# Side-chain substitutions in a minibinder against H/ACA ribonucleoprotein complex subunit 2

The surface that the binder covers is formed mainly by helices and loops, and it mixes exposed proline, leucine and isoleucine side chains with acidic ones. It belongs to H/ACA ribonucleoprotein complex subunit 2 of Macrostomum lignano.

Target sequence: MGKHKQKKHVQEEDAAEPVVDAEPQEAEVEEAAAAPDGAKVRRPQVKMSYEEQLNYVTPIANPMAPKKVNKKLLKLIRKAKRGKKVHQGVKLIPKLIVKKRQSGIVVIAGDVTPIDVVSHLPLLLEEHSVPYCYSPSKREIGAACGSRRGIALVFVQRHDDFGDLFDKMRDKLLELPLPIS

The starting design is a helical minibinder of 70 residues: SREELRRLRRQFYQALDEFRKAVLADPDGTEDEFEALLEEKVESGDNPGAEALLKVFEKNGYPLEWFRSV

This is the structural model for those sequences.
């Protein structure tokens, strides 16, 4: 007597058969179905490509991490976040670098507006010899940190658990050129 | 060299900060006036970072309203 788990998930339609699909009245009145702004907004939530993200960066977001470097930076941020080695915040990060003399690297989102929110940071980071670069998307930086909101900048500290990747990225950042030079 | 890149980036952002301050100090100033100030900085010495900033603005426009608004 074989036992069959109810593979049939009938509770799915819990009488709430919102046969909305079957309401193709909206199929023929698709304008009405297409009118709900929420539905349209949800459909366009496909991840933007790196090239598309570059359309939204500020002109002063330099040096910008190249596509392959950016992918690895986001990976580093994810690993470092799990190890609790990522800090964020326009006030906290300068304090950690200047007053607490912490070492690490900084990643700044290139699509932050108005540009004065972050525009002072590169000069401060150069003065304290902290490697940094821009990454095109605050939303992807936020996602790497487990946040649904965009994150304007992060400070990543080294730990042996991801130290090889950290060291590789740090060296890469120190060598990024300005795009016009 | 890493030192040359650091010098270039520092020059770039110093020029940006001076430009921003000039724009904020002169709310009636024209884009041409602020462009001329940046061009003078480029021509007055060895300042490839300021030259890089000038090229960024020539390609993308001058960001006067970004500094004057929120």
């Amino acid at each position: 007597m074989g036992k069959h788990k109810q593979k049939k998930h009938v509770q799915e339609e819990d009488a709430a058969e919102p046969v909305v699909d079957a309401e193709p009245q909206e199929a023929e009145v698709e304008e009405a179905a297409a009118a709900p702004d929420g539905a349209k907004v949800r459909r366009p939530q496909v991840k933007m490509s790196y090239e598309e993200q570059l359309n939204y960066v500020t002109p002063i977001a330099n040096p910008m991490a190249p596509k392959k470097v950016n992918k690895k930076l986001l990976k580093l941020i994810r690993k470092a976040k799990r190890g609790k080695k990522v800090h964020q915040g326009v006030k906290l990060i300068p304090k950690l670098i200047v007053k607490k003399r912490q070492s690490g690297i900084v990643v700044i989102a290139g699509d932050v507006t108005p540009i004065d929110v972050v525009s002072h940071l590169p000069l401060l980071l150069e003065e304290h010899s902290v490697p940094y670069c821009y990454s095109p998307s605050k939303r992807e930086i936020g996602a790497a940190c487990g946040s649904r909101r965009g994150i304007a900048l992060v400070f990543v500290q080294r730990h042996d658990d991801f130290g090889d990747l950290f060291d590789k990225m740090r060296d890469k950042l120190l060598e990024l050129p300005l795009p016009i030079s | 060299s890493r030192e040359e890149l650091r010098r270039l980036r520092r020059q770039f952002y110093q020029a940006l900060d001076e430009f921003r301050k000039a724009v904020l100090a002169d709310p009636d100033g024209t884009e041409d006036e602020f462009e001329a100030l940046l061009e003078e900085k480029v021509e007055s010495g060895d300042n490839p970072g300021a030259e890089a900033l000038l090229k960024v603005f020539e390609k993308n426009g001058y960001p006067l309203e970004w500094f004057r608004s929120v």

All structures and effects on binding described here come from computation, and none is measured. Each step alters the best design so far, called the reference, and is judged against it.

1. Ala52Leu, in helix 3 of the binder, ranks lower than the starting design. The alanine rests against target Ile180, whereas the leucine variant cannot be placed reliably on the target. The larger side chain may not fit the interface as it stands, and the reference is unchanged.

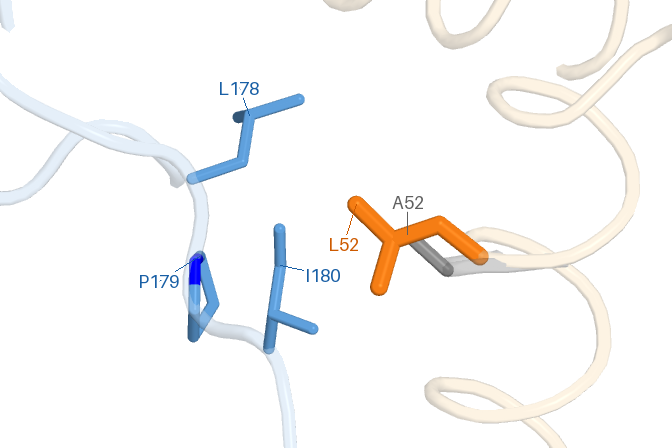
Ala52Leu beside target Leu178, Pro179 and Ile180, with the old side chain in gray, the new one in orange and target residues in blue. Each close-up shows one of several predicted models, with close polar atoms joined by dashes; a bond that most other predictions lack is treated as absent in the text.

2. Arg2Leu/Lys55Ile/Trp66Met is computed to be unfavorable and is dropped. In the reference, binder Arg2 forms salt bridges with target Asp171 and Glu175, Lys55 lies against target Ile180, and Trp66 covers target Thr58, Pro59 and Ile115. The variant has no dependable bound structure. Leucine cannot form salt bridges, but the effects of the three substitutions are not separable.

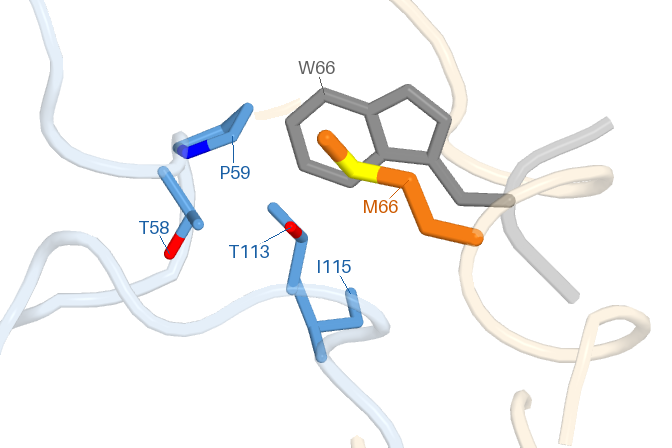
Trp66Met with target Thr58, Pro59, Thr113 and Ile115.

3. Phe12Tyr, in helix 1, is predicted to boost binding and gives a new reference. The ring still meets target Leu178, and the added hydroxyl forms a hydrogen bond with target Asn62. Gaining a polar partner while keeping the aromatic packing appears to outweigh the loss of a salt bridge between binder Arg6 and target Glu126.

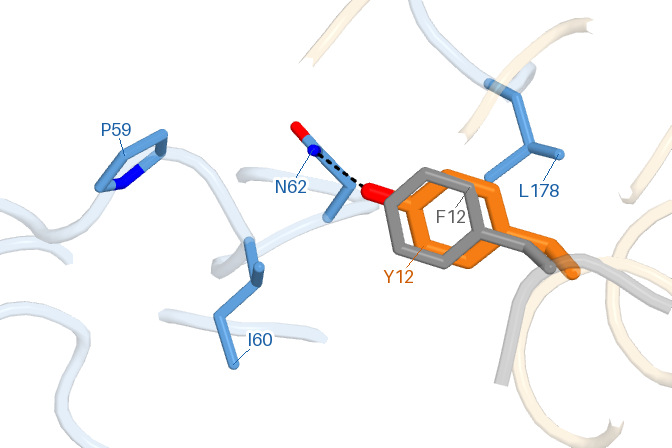
Phe12Tyr among target Pro59, Ile60, Asn62 and Leu178.

4. Glu35Arg/Val56Ile/Trp66Glu ranks higher, and all three substitutions are carried forward. Binder position 35, in helix 2, has no persistent contact with the target before or after. In helix 3, Ile56 sits against target Pro59 as the valine does. In helix 4, Glu66 keeps the tryptophan's contact with target Ile115 but gives up Thr58 and Pro59, while binder Pro63 also comes to rest on that isoleucine. This step alone cannot assign the credit.

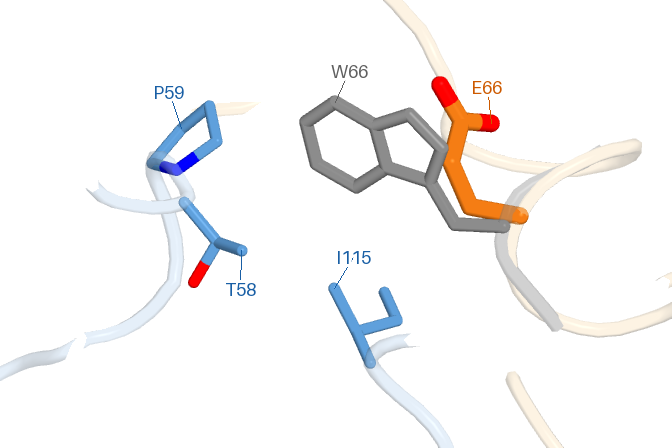
Trp66Glu near target Thr58, Pro59 and Ile115.

5. Ile56Val, a reversal of one of those substitutions, ranks lower, so isoleucine stays. Either residue touches target Pro59, but with valine, binder Tyr13 loses its packing against target Asn62, as does binder Asp17 against target Leu123. The extra carbon of isoleucine therefore contributes in this design, perhaps by setting how helix 1 lies on the target.

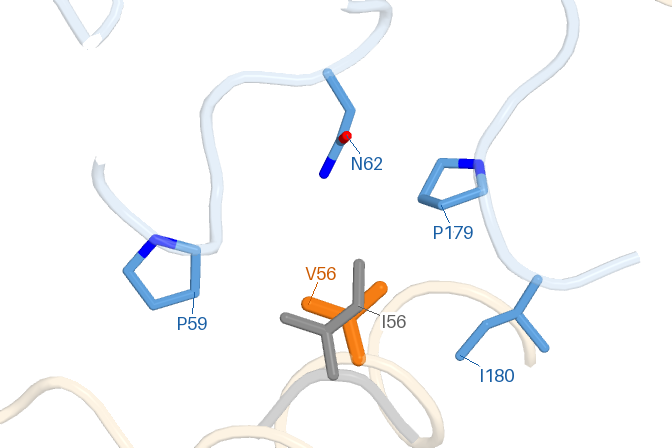
Ile56Val with target Pro59, Asn62, Pro179 and Ile180.

6. With Ile56Leu, predicted affinity is lower, and the reference stands. Leucine reaches target Ile60 as well as Pro59. However, binder Tyr12 loses its hydrogen bond to target Asn62, and binder Tyr13 loses both its bond to the backbone of target Ile60 and its packing against Asn62. Since leucine and isoleucine are isomers, shape seems to matter here as well as size.

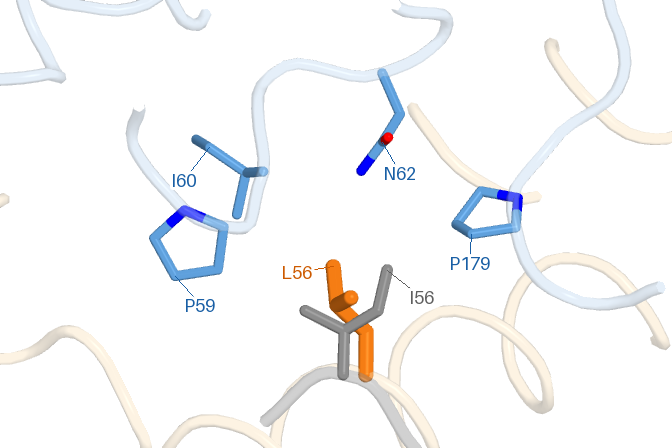
Ile56Leu beside target Pro59, Ile60, Asn62 and Pro179.

7. Gln14Glu, in helix 1, ranks better and joins the reference. The glutamine only grazes target Leu123, whereas the glutamate settles against it, presumably through its methylene groups. Binder Tyr13 loses its packing against target Asn62, so that contact is evidently dispensable here. The contacts do not explain why a negative charge is preferred.

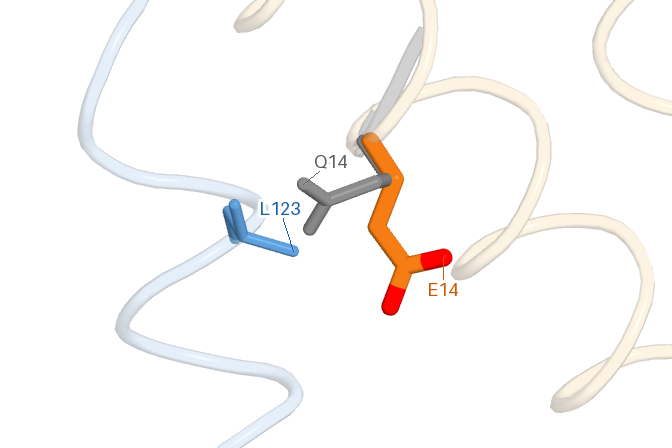
Gln14Glu next to target Leu123.

8. Leu5Arg/Asp17Glu/Ile56Val ranks far lower and is discarded. In the reference, these binder positions lie against target Glu175, Leu123 and Pro59 respectively, but each replacement makes only glancing contacts. Binder Arg2 also loses its packing against target Asp171 and Glu175, and binder Tyr12 its hydrogen bond to the backbone of target Ile60. Valine alone is unfavorable in step 5, and the helix 1 substitutions may add to that cost.

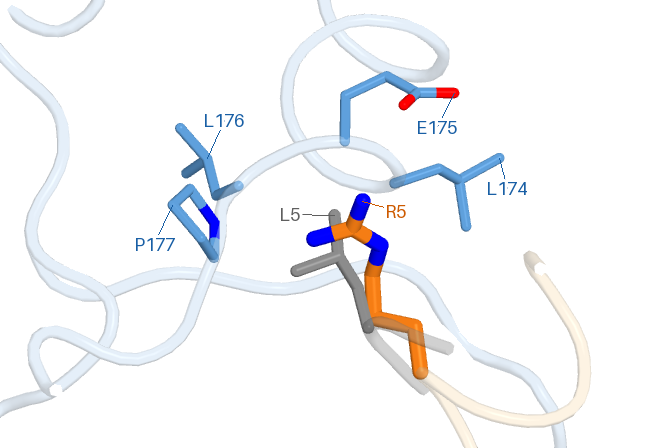
Leu5Arg along target Leu174, Glu175, Leu176 and Pro177.

9. Arg9Met is predicted to diminish binding greatly, and the arginine is retained. From helix 1, it lies against target Pro63, Glu126 and Leu178 and forms a salt bridge with the glutamate. With methionine, no trustworthy placement of the binder emerges. Methionine offers a long, flexible chain without a charge, which suggests that packing alone is insufficient here.

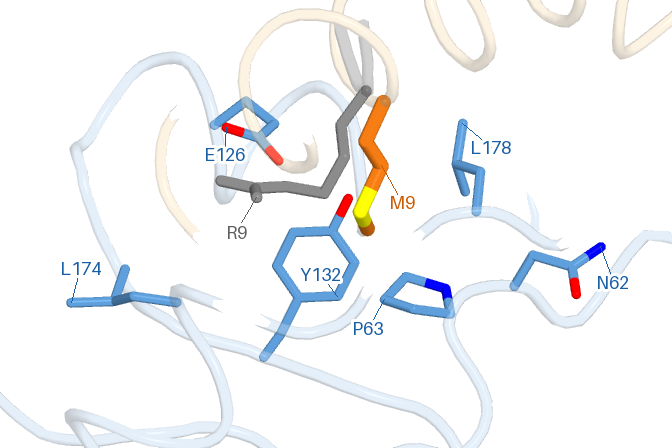
Arg9Met, with the variant laid onto the earlier design's pose, among target residues including Pro63, Glu126 and Leu178.

10. Leu5Ile/Arg9Asp/Tyr13Arg is computed to be highly unfavorable and is not kept. Its binding mode is uncertain, so only the old contacts can guide interpretation. Asp9 would bring a negative charge toward target Glu126. Arg13 removes a tyrosine that bonds to the backbone of target Ile60 and Asn62 and nestles against target Pro122, Leu123 and Tyr132. Either could be costly, and the share due to Ile5 is unknown.

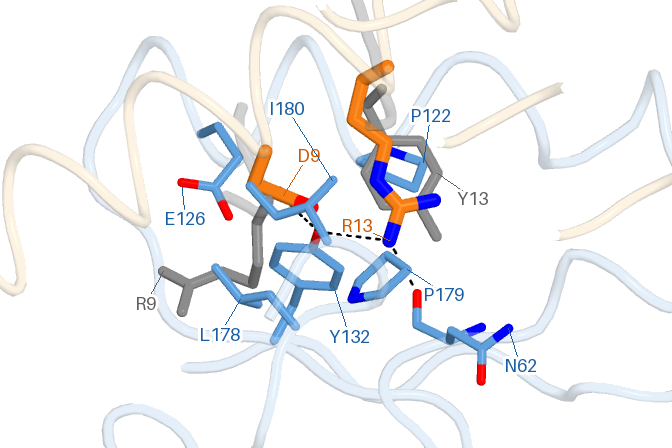
Tyr13Arg and Arg9Asp with target residues including Asn62, Pro122, Glu126 and Tyr132.

11. Arg2Lys ranks far worse, leaving the reference as it is. At the start of helix 1, the arginine spans target Asp171, Leu174 and Glu175 and pairs with both acids, whereas lysine merely brushes Glu175. Elsewhere, binder Arg20 gains contact with target Asp116 and binder Pro63 leaves target Ile115. Because the charge is conserved, the reach and broad hydrogen-bonding group of arginine probably make the difference.

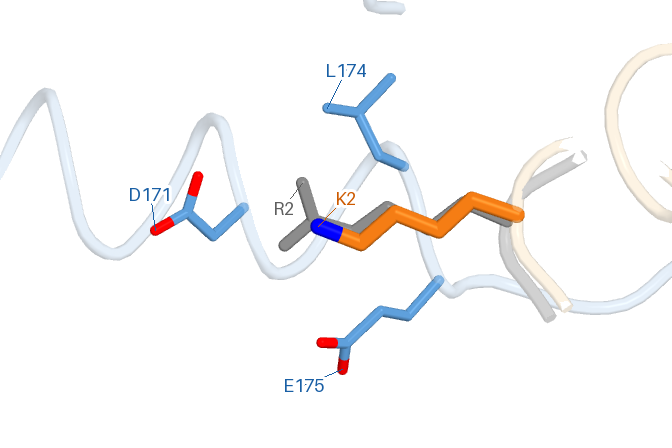
Arg2Lys facing target Asp171, Leu174 and Glu175.

12. For Pro48Ser/Asn60Lys/Glu65Ala, predicted affinity is far lower, and the variant is set aside. Its position on the target cannot be modelled with confidence. Of the original binder residues, only Asn60 in helix 3 makes a steady contact, with target Pro59. Pro48 in helix 3 and Glu65 in helix 4 could still matter indirectly, through the binder's fold.

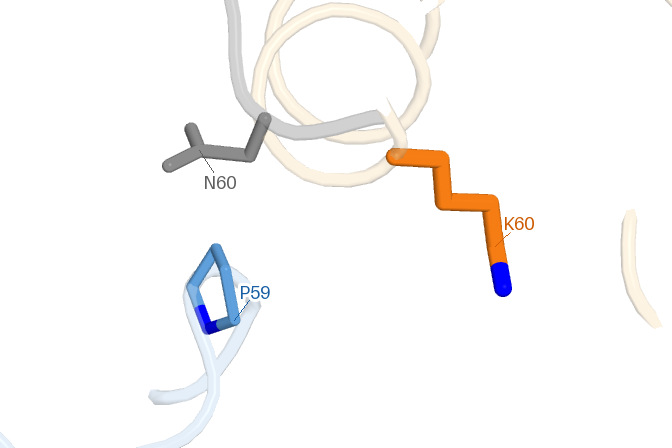
Asn60Lys near target Pro59, with the variant laid onto the earlier design's pose.

13. Arg2Glu ranks far lower and is rejected. The glutamate touches target Leu174 but has no salt bridge to Asp171 or Glu175, which probably repel it. The losses extend along helix 1, where binder Arg6 gives up its hydrogen bond and salt bridge to target Glu126, and binder Arg10 its packing against the same residue. Together with step 11, this suggests that arginine anchors this end of the helix.

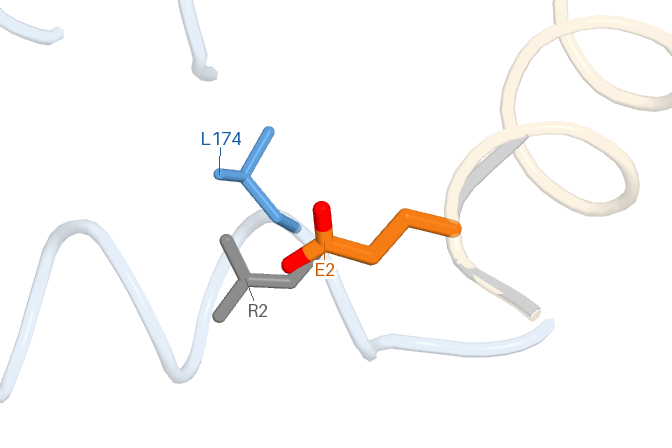
Arg2Glu beside target Leu174, with the old binder laid onto the new pose.

14. Asn60Lys on its own is predicted to diminish binding sharply, so asparagine remains. Lysine still meets target Pro59, and binder Phe57 gains contact with target Ile60. However, binder Tyr12 loses its bond to the backbone of that isoleucine, and binder Asp17 parts from target Leu123. The longer, charged side chain may shift the binder's seating, and it could account for much of the result in step 12.

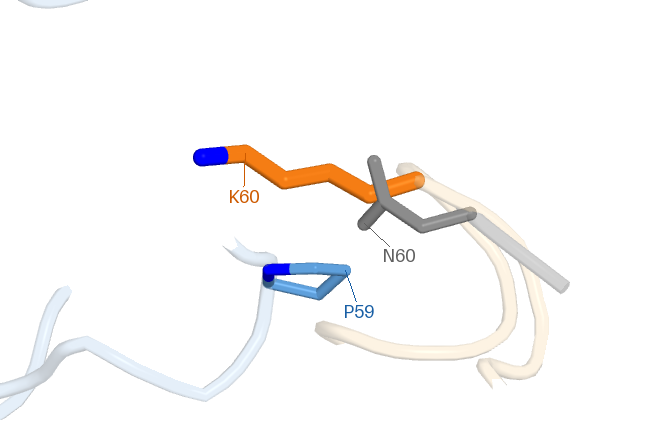
Asn60Lys next to target Pro59.

15. Ala52Leu, made on the current reference, ranks higher and is adopted. Where alanine reaches only target Ile180, leucine covers Leu178, Pro179 and Ile180, a nonpolar stretch suited to its side chain. Binder Arg10 gains a salt bridge to target Glu127, Tyr13 gains a hydrogen bond to target Tyr134, and Tyr12 shifts its packing from target Leu178 to Asn62. Binder Leu16 and Pro63 lose contact with target Ile60 and Ile115 respectively. The same substitution ranks lower in step 1, so the changes accepted since then presumably allow leucine to fit, though which of them does so is unknown.

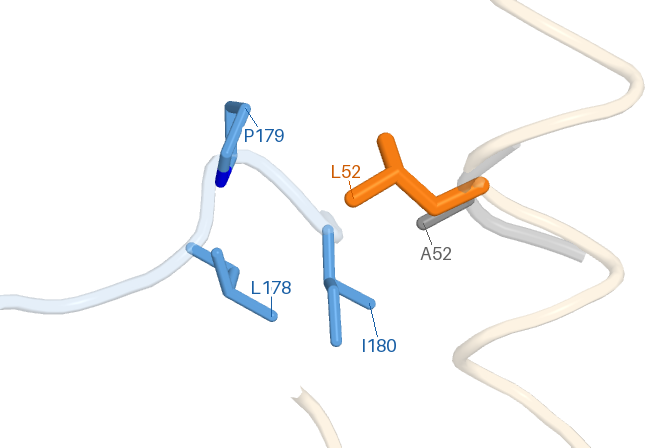
Ala52Leu with target Leu178, Pro179 and Ile180.

16. Arg2Glu/Leu5Lys/Leu52Gln ranks far worse, and the reference holds. No well-defined complex is predicted. The variant repeats the charge reversal of step 13, replaces the binder leucine that lies against target Glu175, and offers a polar amide to target Leu178, Pro179 and Ile180. Arg2Glu may suffice to explain the outcome, so little follows about the other two.

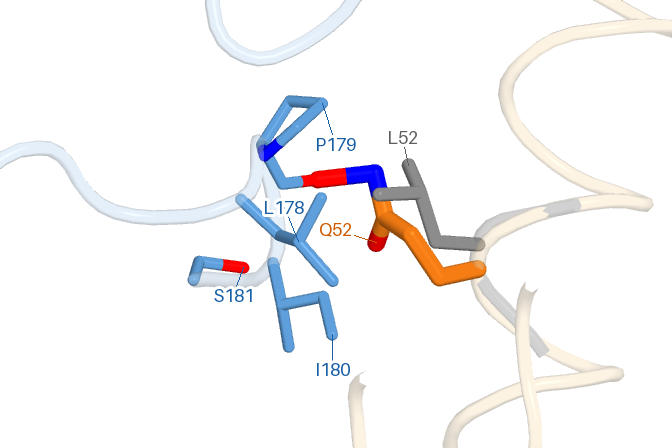
Leu52Gln with target Leu178, Pro179, Ile180 and Ser181.

The best design is the product of step 15, carrying Phe12Tyr/Gln14Glu/Glu35Arg/Ala52Leu/Val56Ile/Trp66Glu. It ranks far higher than the starting design, and its interface is predicted with confidence.

Final sequence: SREELRRLRRQYYEALDEFRKAVLADPDGTEDEFRALLEEKVESGDNPGAELLLKIFEKNGYPLEEFRSV

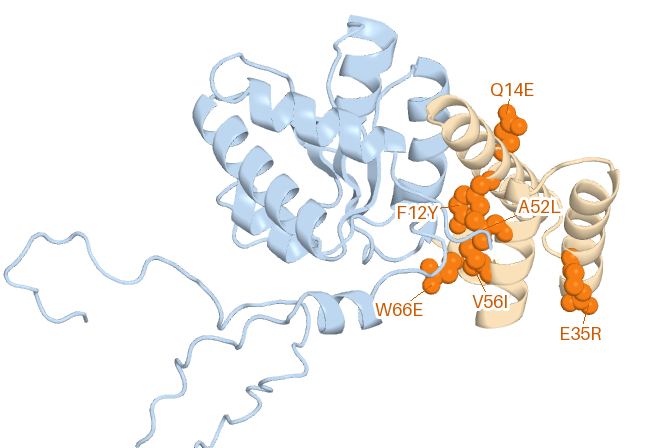
The whole final complex, with the target in pale blue, the binder in pale orange and side chains that differ from the start as orange spheres.

Against this target, the predictions favor a binder whose first helix presents arginines to the acidic residues: Arg2 to target Asp171 and Glu175, and Arg9 to target Glu126, supported by binder Arg6 and Arg10. They favor tyrosine at binder position 12, beside Tyr13, where both combine ring packing with hydrogen bonds to the target loop at Ile60 and Asn62. Glutamate is preferred to glutamine at position 14, against target Leu123.

On helix 3, the predictions favor closely fitted side chains: isoleucine at 56 and asparagine at 60 against target Pro59, and leucine at 52 against target Leu178 to Ile180, provided the earlier substitutions are present. They disfavor lysine or glutamate at binder position 2, loss of the positive charge at 9, valine or leucine at 56, and lysine at 60.